# A nanobody against a helical patch on a Planctomycetota RNA-binding protein

The site on this RNA-binding protein, from an unclassified Planctomycetota organism, mixes an aromatic ring and aliphatic side chains with acidic and basic groups. A binder has to cover the nonpolar surface without cutting those charges off from water or polar partners.

The target sequence, possibly one domain of the protein: MVADGMPRSISTLRDAVASFMEISGLSRQSLQDQVSRVWCELVGEDTAKNTRVSRTIRRGVLRVEVNSPTLLAELDGFRKADILHGLQERIKRKHIEGIRFKLGTGF

The starting nanobody: QVQLQESGGGLVQAGGSLRLSCAKSGRTSSMSSTGWFRQAPGKEREFVAAIHETFGTKNYADSVKGRFTILRDKGMNTAYLQMNSLEPEDTAVYYCAATKPITLLTPPSPFWGQGTQVTVSS

Computed backbone of the complex, before any changes:
């Protein structure tokens, strides 16, 4: 009997799938896809095209490169708090406490 | 719908001061952030200053830190930009901008005012 109300065989399979995904890197890739999608929803397609979101979240901080100094200042100074709140609302499986912007090149 | 009206622009000598006002009208409840942007001829619009309506956090572009102060009325219908130690490089049309909280159904677009000209002469 499974303590969380799931049948034992289903709970064990869920754990095995989670372990496999973590070991193979599939879980990390799926999180990256979710973050990229949510980013685009929060900032819009035109803004998303001029940004590059890091593949990893380190110590709760999402890093974002921005290819325009004017857009970087807008995101960092005007939009950041609302975007962070939106990320936290839509992405529950990972702790996100901040966003760090820097200028990027080559895109 | 929210309408923004800037005022307080004009001609001032370098080293002088101006205070811009942004009056908000219409459906102004639940605003998220209010801020100022500026655009000089032939240049992109750039961020100047913002205040978050809920958290009270203020942010400034590096080029104006220590010289400009964003302020708001307690009623949260008017925002101000106090501009001190003005330089010719501050010459631009200044725009007030405001946002509502981001939702799944709302495009992430600010509301914009019509702009007010600030000219700083040498």
């Amino acid at each position: 009997m499974v303590a969380d109300g799931m049948p034992r065989s289903i709970s064990t399979l869920r754990d095995a799938v989670a372990s496999f995904m973590e070991i193979s890197g599939l879980s990390r890739q799926s999180l990256q896809d979710q973050v990229s999608r949510v980013w685009c929803e929060l900032v819009g397609e035109d803004t998303a095209k001029n940004t590059r979101v890091s593949r990893t979240i380190r110590r709760g901080v999402l890093r974002v490169e921005v290819n325009s100094p004017t857009l970087l200042a807008e995101l960092d100074g005007f939009r950041k708090a609302d975007i962070l709140h939106g990320l936290q609302e839509r992405i529950k499986r990972k702790h996100i406490e901040g966003i760090r912007f820097k200028l990027g090149t080559g895109f | 719908q929210v309408q923004l009206q800037e005022s307080g622009g004009g001609l001032v000598q370098a080293g002088g001061s101006l205070r811009l006002s942004c009056a908000k009208s219409g459906r102004t409840s639940s605003m998220s952030s209010t801020g100022w942007f500026r655009q000089a001829p032939g240049k992109e619009r750039e961020f100047v200053a913002a205040i978050h309506e809920t958290f009270g956090t203020k942010n400034y572009a590096d080029s104006v830190k220590g010289r400009f102060t964003i302020l708001r009325d307690k009623g949260m219908n008017t925002a101000y930009l106090q501009m001190n130690s003005l330089e010719p490089e501050d010459t631009a049309v200044y725009y007030c901008a405001a946002t509502k909280p981001i939702t799944l159904l709302t495009p992430p677009s600010p509301f914009w005012g019509q702009g007010t000209q600030v000219t700083v002469s040498s």

All structures and outcomes here come from computation, and none has been measured experimentally. Numbering runs sequentially along each chain, without an antibody scheme.

At the start, binder S33, F37, F47, A50, A97, T99 and P110 surround target F78. Binder S32 and H52 hydrogen-bond to target D82, and binder N59 to the backbone of target G77. CDR3 also reaches target L42, V43, I83 and R90. Each design is built on and compared with the best so far, called the reference.

## The rim around target F78

P110→Q is predicted to be beneficial. The CDR3 proline lies against target F78, whereas glutamine lies against target R79, and binder P108 loses its contact with target V43. A longer, polar side chain may suit this charged rim better. The design becomes the reference.

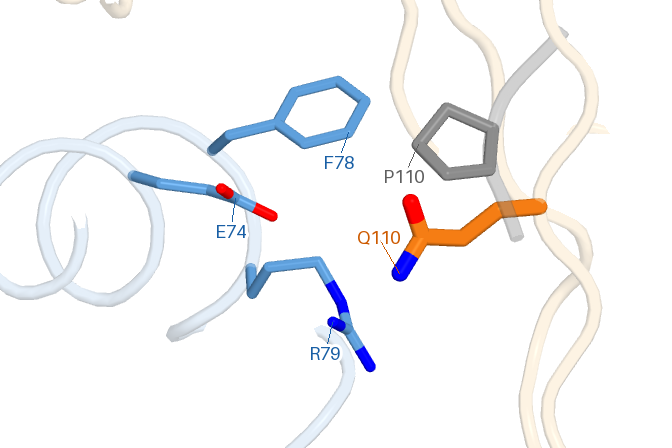
P110→Q beside target E74, F78 and R79, with the old side chain gray, the new one orange and target residues blue. In every panel, a dashed line is a polar contact in that particular model; a bond that most other predictions lack is treated as absent in the text.

With G35→S + F55→V, predicted binding is much weaker. In the reference, G35 of CDR1 only grazes target F78, and F55 of CDR2 has no consistent contact. The variant cannot be placed reliably. Serine might crowd the ring, but either substitution could be responsible, and neither is kept.

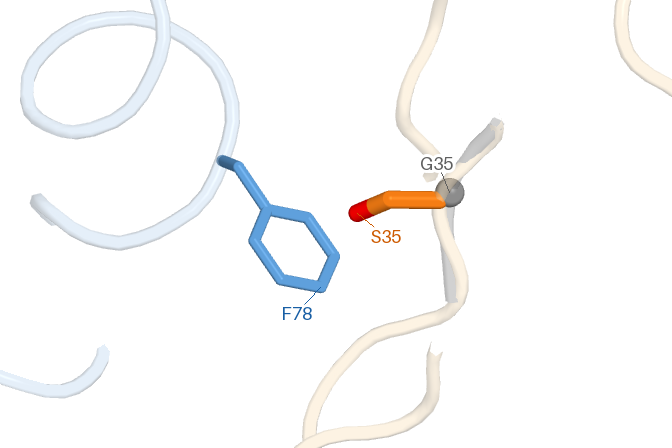
G35→S near target F78, with the variant laid onto the earlier pose.

P107→R + Q110→I is predicted to bind far worse. In CDR3, arginine gives up proline's faint contact with target R90, while position 110 turns from target R79 back to F78. Binder I102 gains contact with target I83, and binder P108 with target V43, yet these do not compensate. Losing the polar glutamine may be the cost. The reference stands.

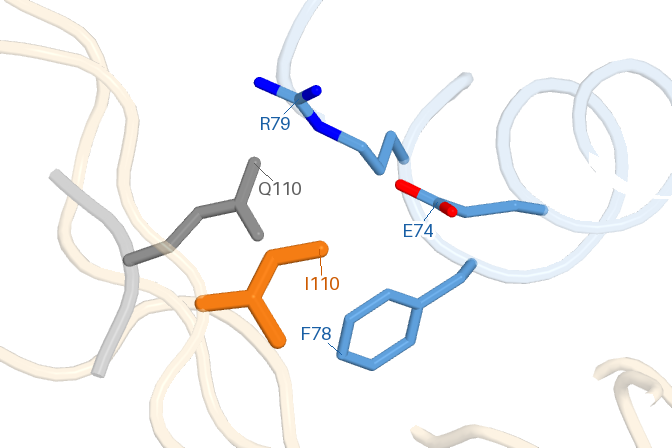
Q110→I with target E74, F78 and R79.

The predicted effect of T99→L + P107→R is positive. In CDR3, T99 touches target F78 and hydrogen-bonds to target D82; leucine gives up that bond and spans target F78 and R79. Binder R107 again finds no steady partner. Broader nonpolar coverage by leucine is a plausible explanation, though the pair does not isolate it. Both substitutions carry forward.

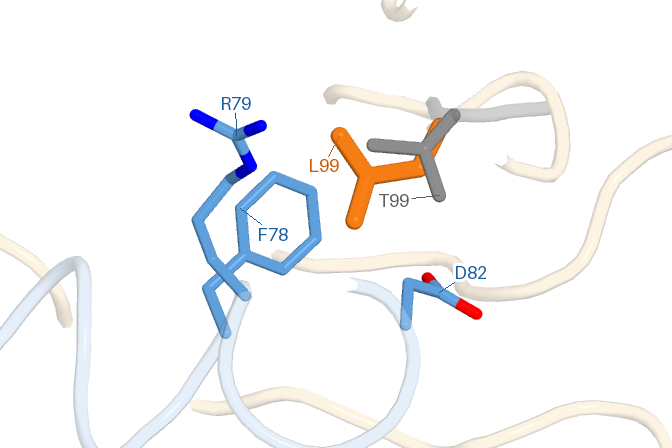
T99→L with target F78, R79 and D82.

## The helix face from target G77 to I83

S32→L + N59→L is predicted to be strongly deleterious. In the reference, S32 of CDR1 hydrogen-bonds to target D82, and N59 of CDR2 to the backbone of target G77. Leucine side chains can form neither bond, which may explain why no dependable complex emerges. The pair is dropped.

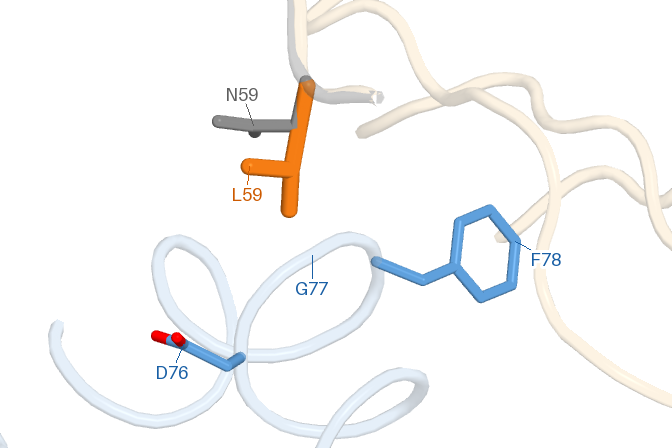
N59→L overlaid on the earlier pose, near target D76, G77 and F78.

For L99→E + P108→V, predicted binding is far weaker. Glutamate still touches target F78 and forms a salt bridge with target R79, but it also sits close to the like charge of target D82. Valine loses the CDR3 proline's contact with target L42. Repulsion, lost packing or both may outweigh the salt bridge, and the reference is unchanged.

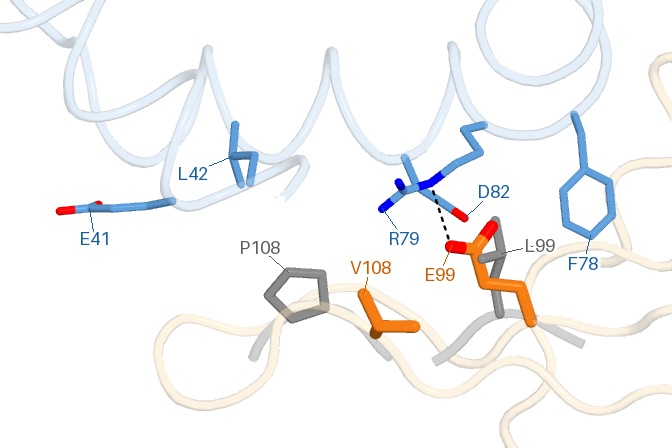
L99→E + P108→V among target E41, L42, F78, R79 and D82.

A98→Y has a large negative predicted effect and is not retained. Despite its size, tyrosine at this CDR3 position only brushes target F78, as alanine does. Contacts shift around target D82, which gains packing from binder L99 and a backbone hydrogen bond from binder I102 but loses its bond to binder S32. The bulky ring may disturb the neighboring loops.

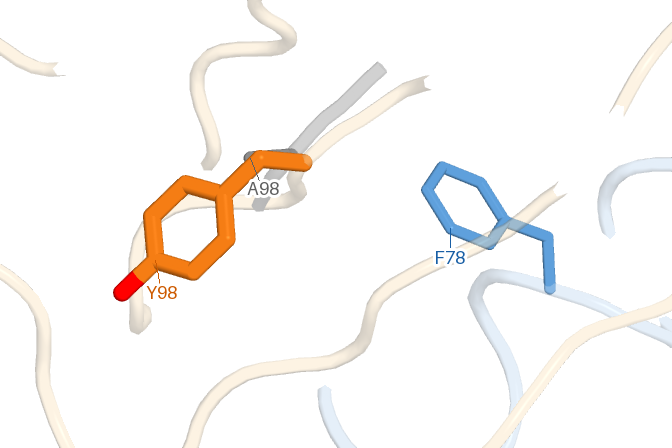
A98→Y beside target F78.

S33→T + P108→I is predicted to bind better. In the reference, S33 of CDR1 only skims target F78 and D82; threonine rests on the ring and hydrogen-bonds to the carboxylate. Isoleucine at binder 108 trades target L42 for D82 and I83.

The rest of CDR3 adjusts. Binder L99 reaches target D82, and binder T106 gains packing and a hydrogen bond with target R90. Meanwhile, binder I102 leaves target L42 and D82, and the binder T103 backbone releases target R90. A closer fit around the aspartate may underlie the gain, which belongs to the pair. Both substitutions enter the reference.

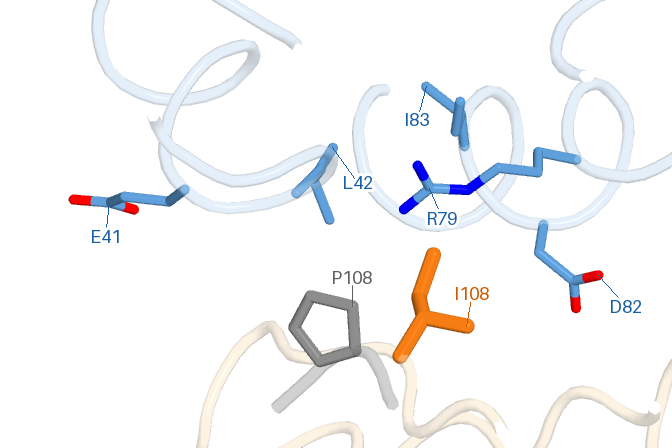
P108→I with target E41, L42, R79, D82 and I83.

## CDR3 and the patch at target E41, L42 and R90

With M31→I + T103→P, predicted binding is stronger, and this design becomes the reference. Neither the CDR1 position nor the CDR3 position holds a steady target contact before or after. The one addition is binder T106 against target E41. Proline might stiffen the loop in a useful shape, but the contacts explain little.

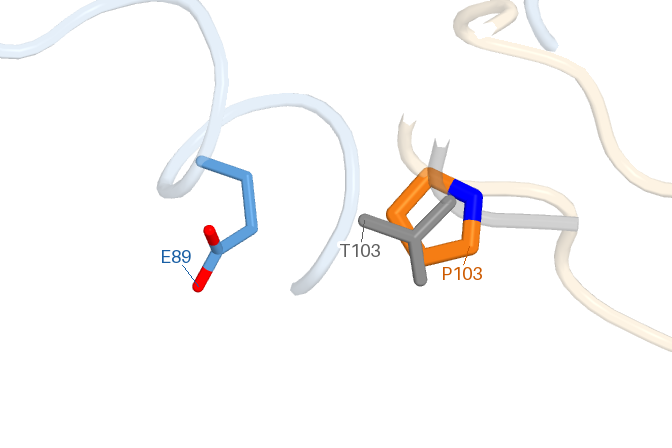
T103→P shown with target E89.

A50→V + T106→V is predicted to be highly deleterious. Position 50 in CDR2 touches target F78 either way. Valine at binder 106 keeps target L42 and R90 but loses target E41 and, lacking a hydroxyl, the hydrogen bond to the arginine. Binder N59 also detaches from target G77, perhaps because the larger residue at 50 displaces CDR2. Neither substitution is kept.

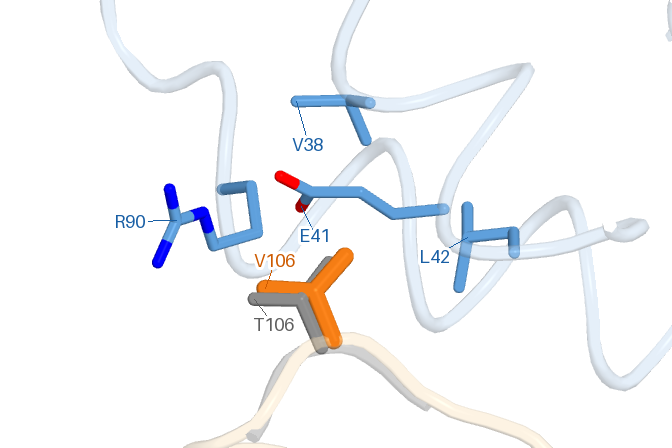
T106→V with target V38, E41, L42 and R90.

L99→M is predicted to bind worse, so leucine stays. Methionine touches the same target residues, F78, R79 and D82. Farther along the loop, however, binder T106 loses target E41 and L42 and its hydrogen bond to target R90. Side-chain shape at 99 therefore seems to influence how the rest of CDR3 sits.

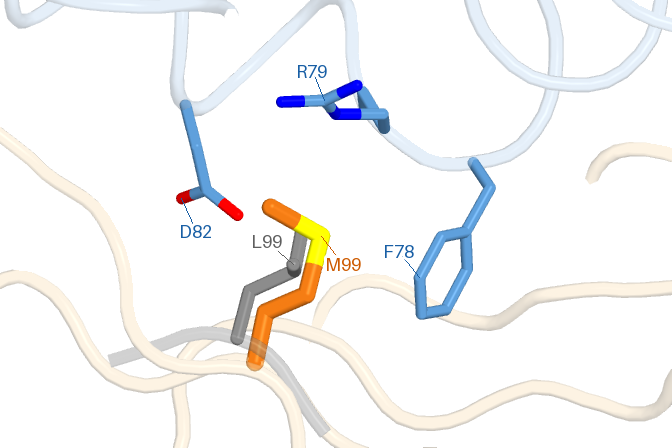
L99→M with target F78, R79 and D82.

## Binder side chains facing target G77, F78 and D82

The predicted effect of N59→D is strongly negative. The binder's asparagine lies on target G77 and hydrogen-bonds to its backbone, while the aspartate variant has no reliable placement. Since the two side chains are nearly equal in size, the added charge or the missing hydrogen-bond donor is the likely cause. Asparagine remains.

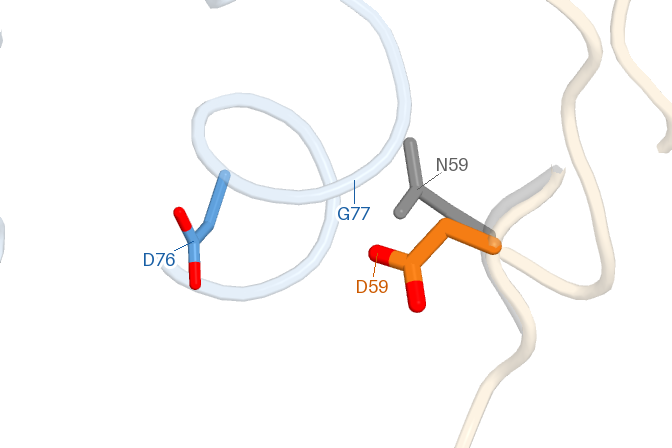
N59→D near target D76 and G77, superimposed on the earlier pose.

Predicted binding is much weaker for S32→G + L99→V. Glycine loses serine's hydrogen bond to target D82, and the shorter valine keeps target F78 and D82 but misses R79. Binder E44, F47 and T106 also lose contact with target T70, E74 and E41, respectively. Trimming both side chains appears to loosen the interface widely, and the reference holds.

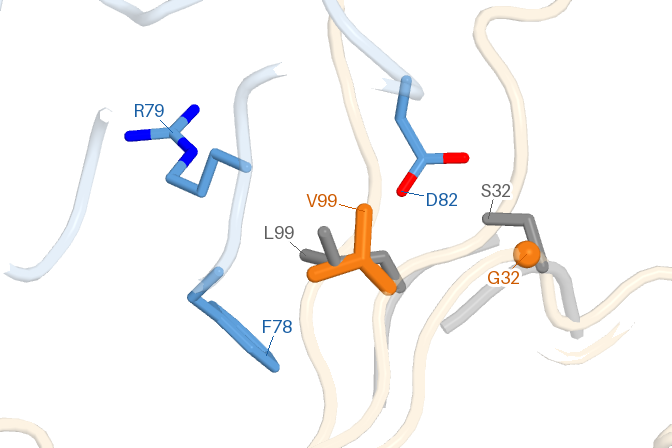
S32→G + L99→V with target F78, R79 and D82.

T33→V + L99→W is predicted to bind far worse and is set aside. No trustworthy pose is available to show new contacts. Valine resembles threonine in shape but lacks the hydroxyl that bonds to target D82, and tryptophan may be too large for leucine's place against target F78, R79 and D82.

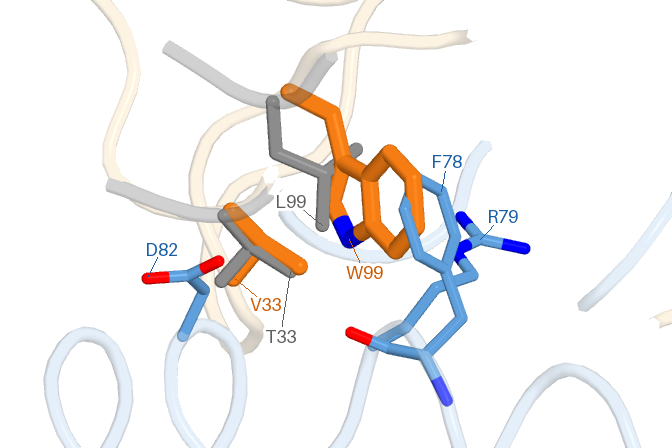
T33→V + L99→W laid onto the earlier pose, with target F78, R79 and D82.

N59→Q + A97→Y has a large negative predicted effect. Glutamine lengthens the side chain that meets target G77, and tyrosine puts a large ring where a CDR3 methyl group touches target F78. Crowding is plausible, but the variant's placement is too uncertain to confirm it. The reference keeps both original residues.

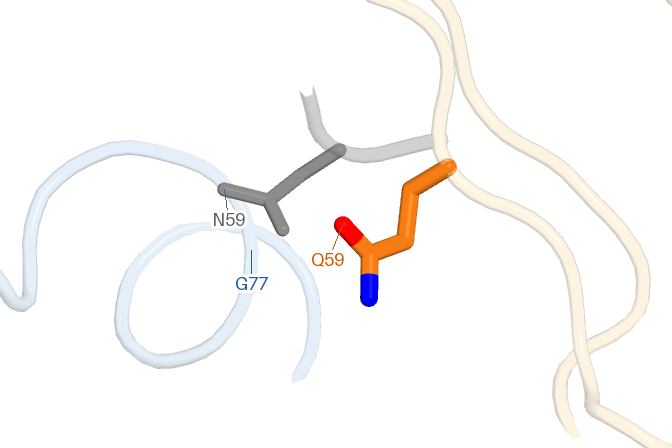
N59→Q beside target G77.

N59→S is predicted to be neutral. Like asparagine, serine lies against target G77 and hydrogen-bonds to its backbone, and binder H52 gains contact with target A81. Together with the aspartate result, this suggests that a small, uncharged hydrogen-bonding group suffices here. With no clear gain, the reference retains N59.

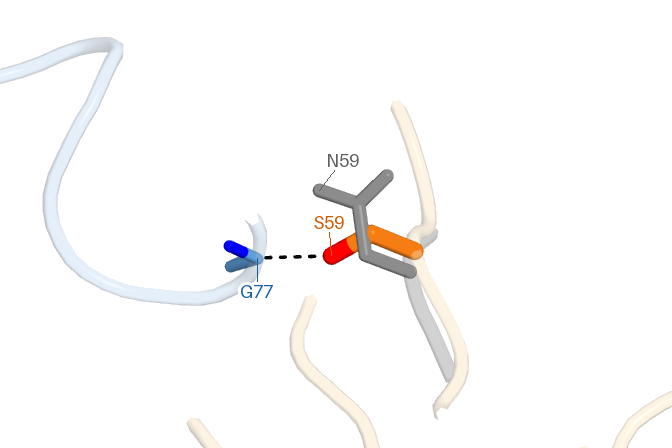
N59→S beside target G77.

With N59→M + A97→I, predicted binding is far weaker. Methionine cannot reproduce asparagine's hydrogen bond to target G77, and isoleucine adds branched bulk next to target F78. Either could explain the lack of a well-defined complex. Neither carries forward.

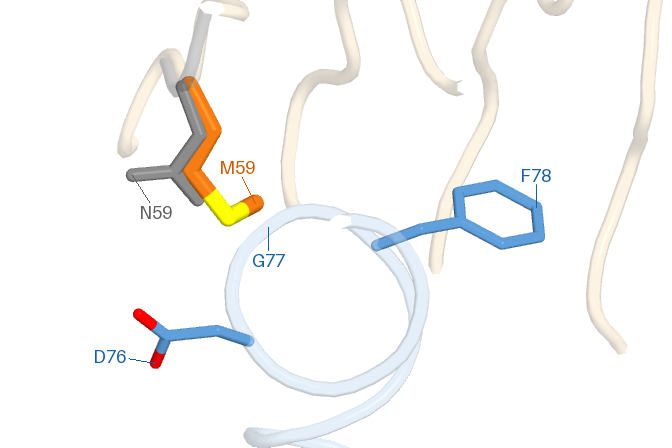
N59→M overlaid on the earlier pose, with target D76, G77 and F78.

L99→Y + I108→W is predicted to be strongly deleterious. Tyrosine keeps target F78 and R79 and hydrogen-bonds to target E74, but leaves target D82. Tryptophan lies on target R79, giving up the L42, D82 and I83 patch that isoleucine covers in the reference.

Binder H52 and F55 gain target A81, and H52 bonds to target D82. However, binder E44 loses target T70, and binder T106 loses target E41 and L42. The two large rings seem to shift the binder into a poorer fit despite the new bonds. The reference is unchanged.

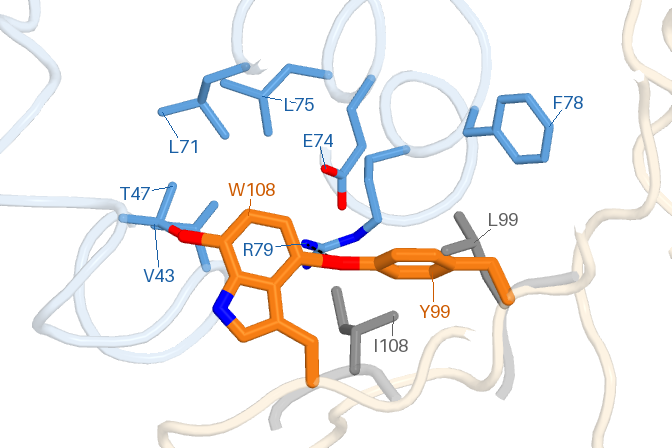
L99→Y + I108→W near target E74, L75, F78 and R79, with the old binder laid onto the new pose.

## The whole interface

The best design carries M31→I + S33→T + T99→L + T103→P + P107→R + P108→I + P110→Q. It is predicted to bind far better than the starting nanobody, and its interface is modelled with confidence.

Its sequence: QVQLQESGGGLVQAGGSLRLSCAKSGRTSSISTTGWFRQAPGKEREFVAAIHETFGTKNYADSVKGRFTILRDKGMNTAYLQMNSLEPEDTAVYYCAALKPIPLLTRISQFWGQGTQVTVSS

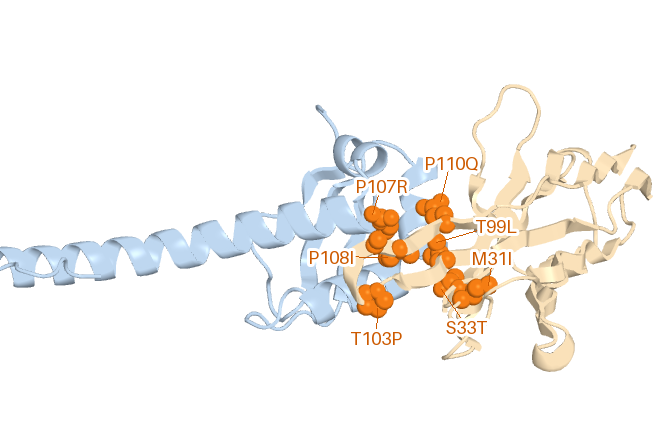
The final complex, with the target pale blue, the binder pale orange and side chains that differ from the start as orange spheres.

The predictions favor a close-fitting, mostly nonpolar enclosure for target F78, formed by the binder's framework F37 and F47, the small A50 and A97, and T33 and L99. Leucine does better than methionine at binder 99. Designs with valine, glutamate or aromatics there fare much worse, although each carries a second substitution.

Around that enclosure, they favor small, uncharged hydrogen-bonding side chains: binder S32 and T33 for target D82, asparagine or serine at binder 59 for the target G77 backbone, and binder T106 for target R90. An aliphatic residue at binder 108, here isoleucine, covers target L42 and I83.

They disfavor aspartate at binder 59 and tyrosine at binder 98. Paired substitutions also argue, less directly, against enlarging binder 35, 50 or 97, removing the hydrogen-bonding groups, or placing an acid beside target D82. A new salt bridge or hydrogen bond is no assurance of stronger predicted binding when established contacts are lost along with it.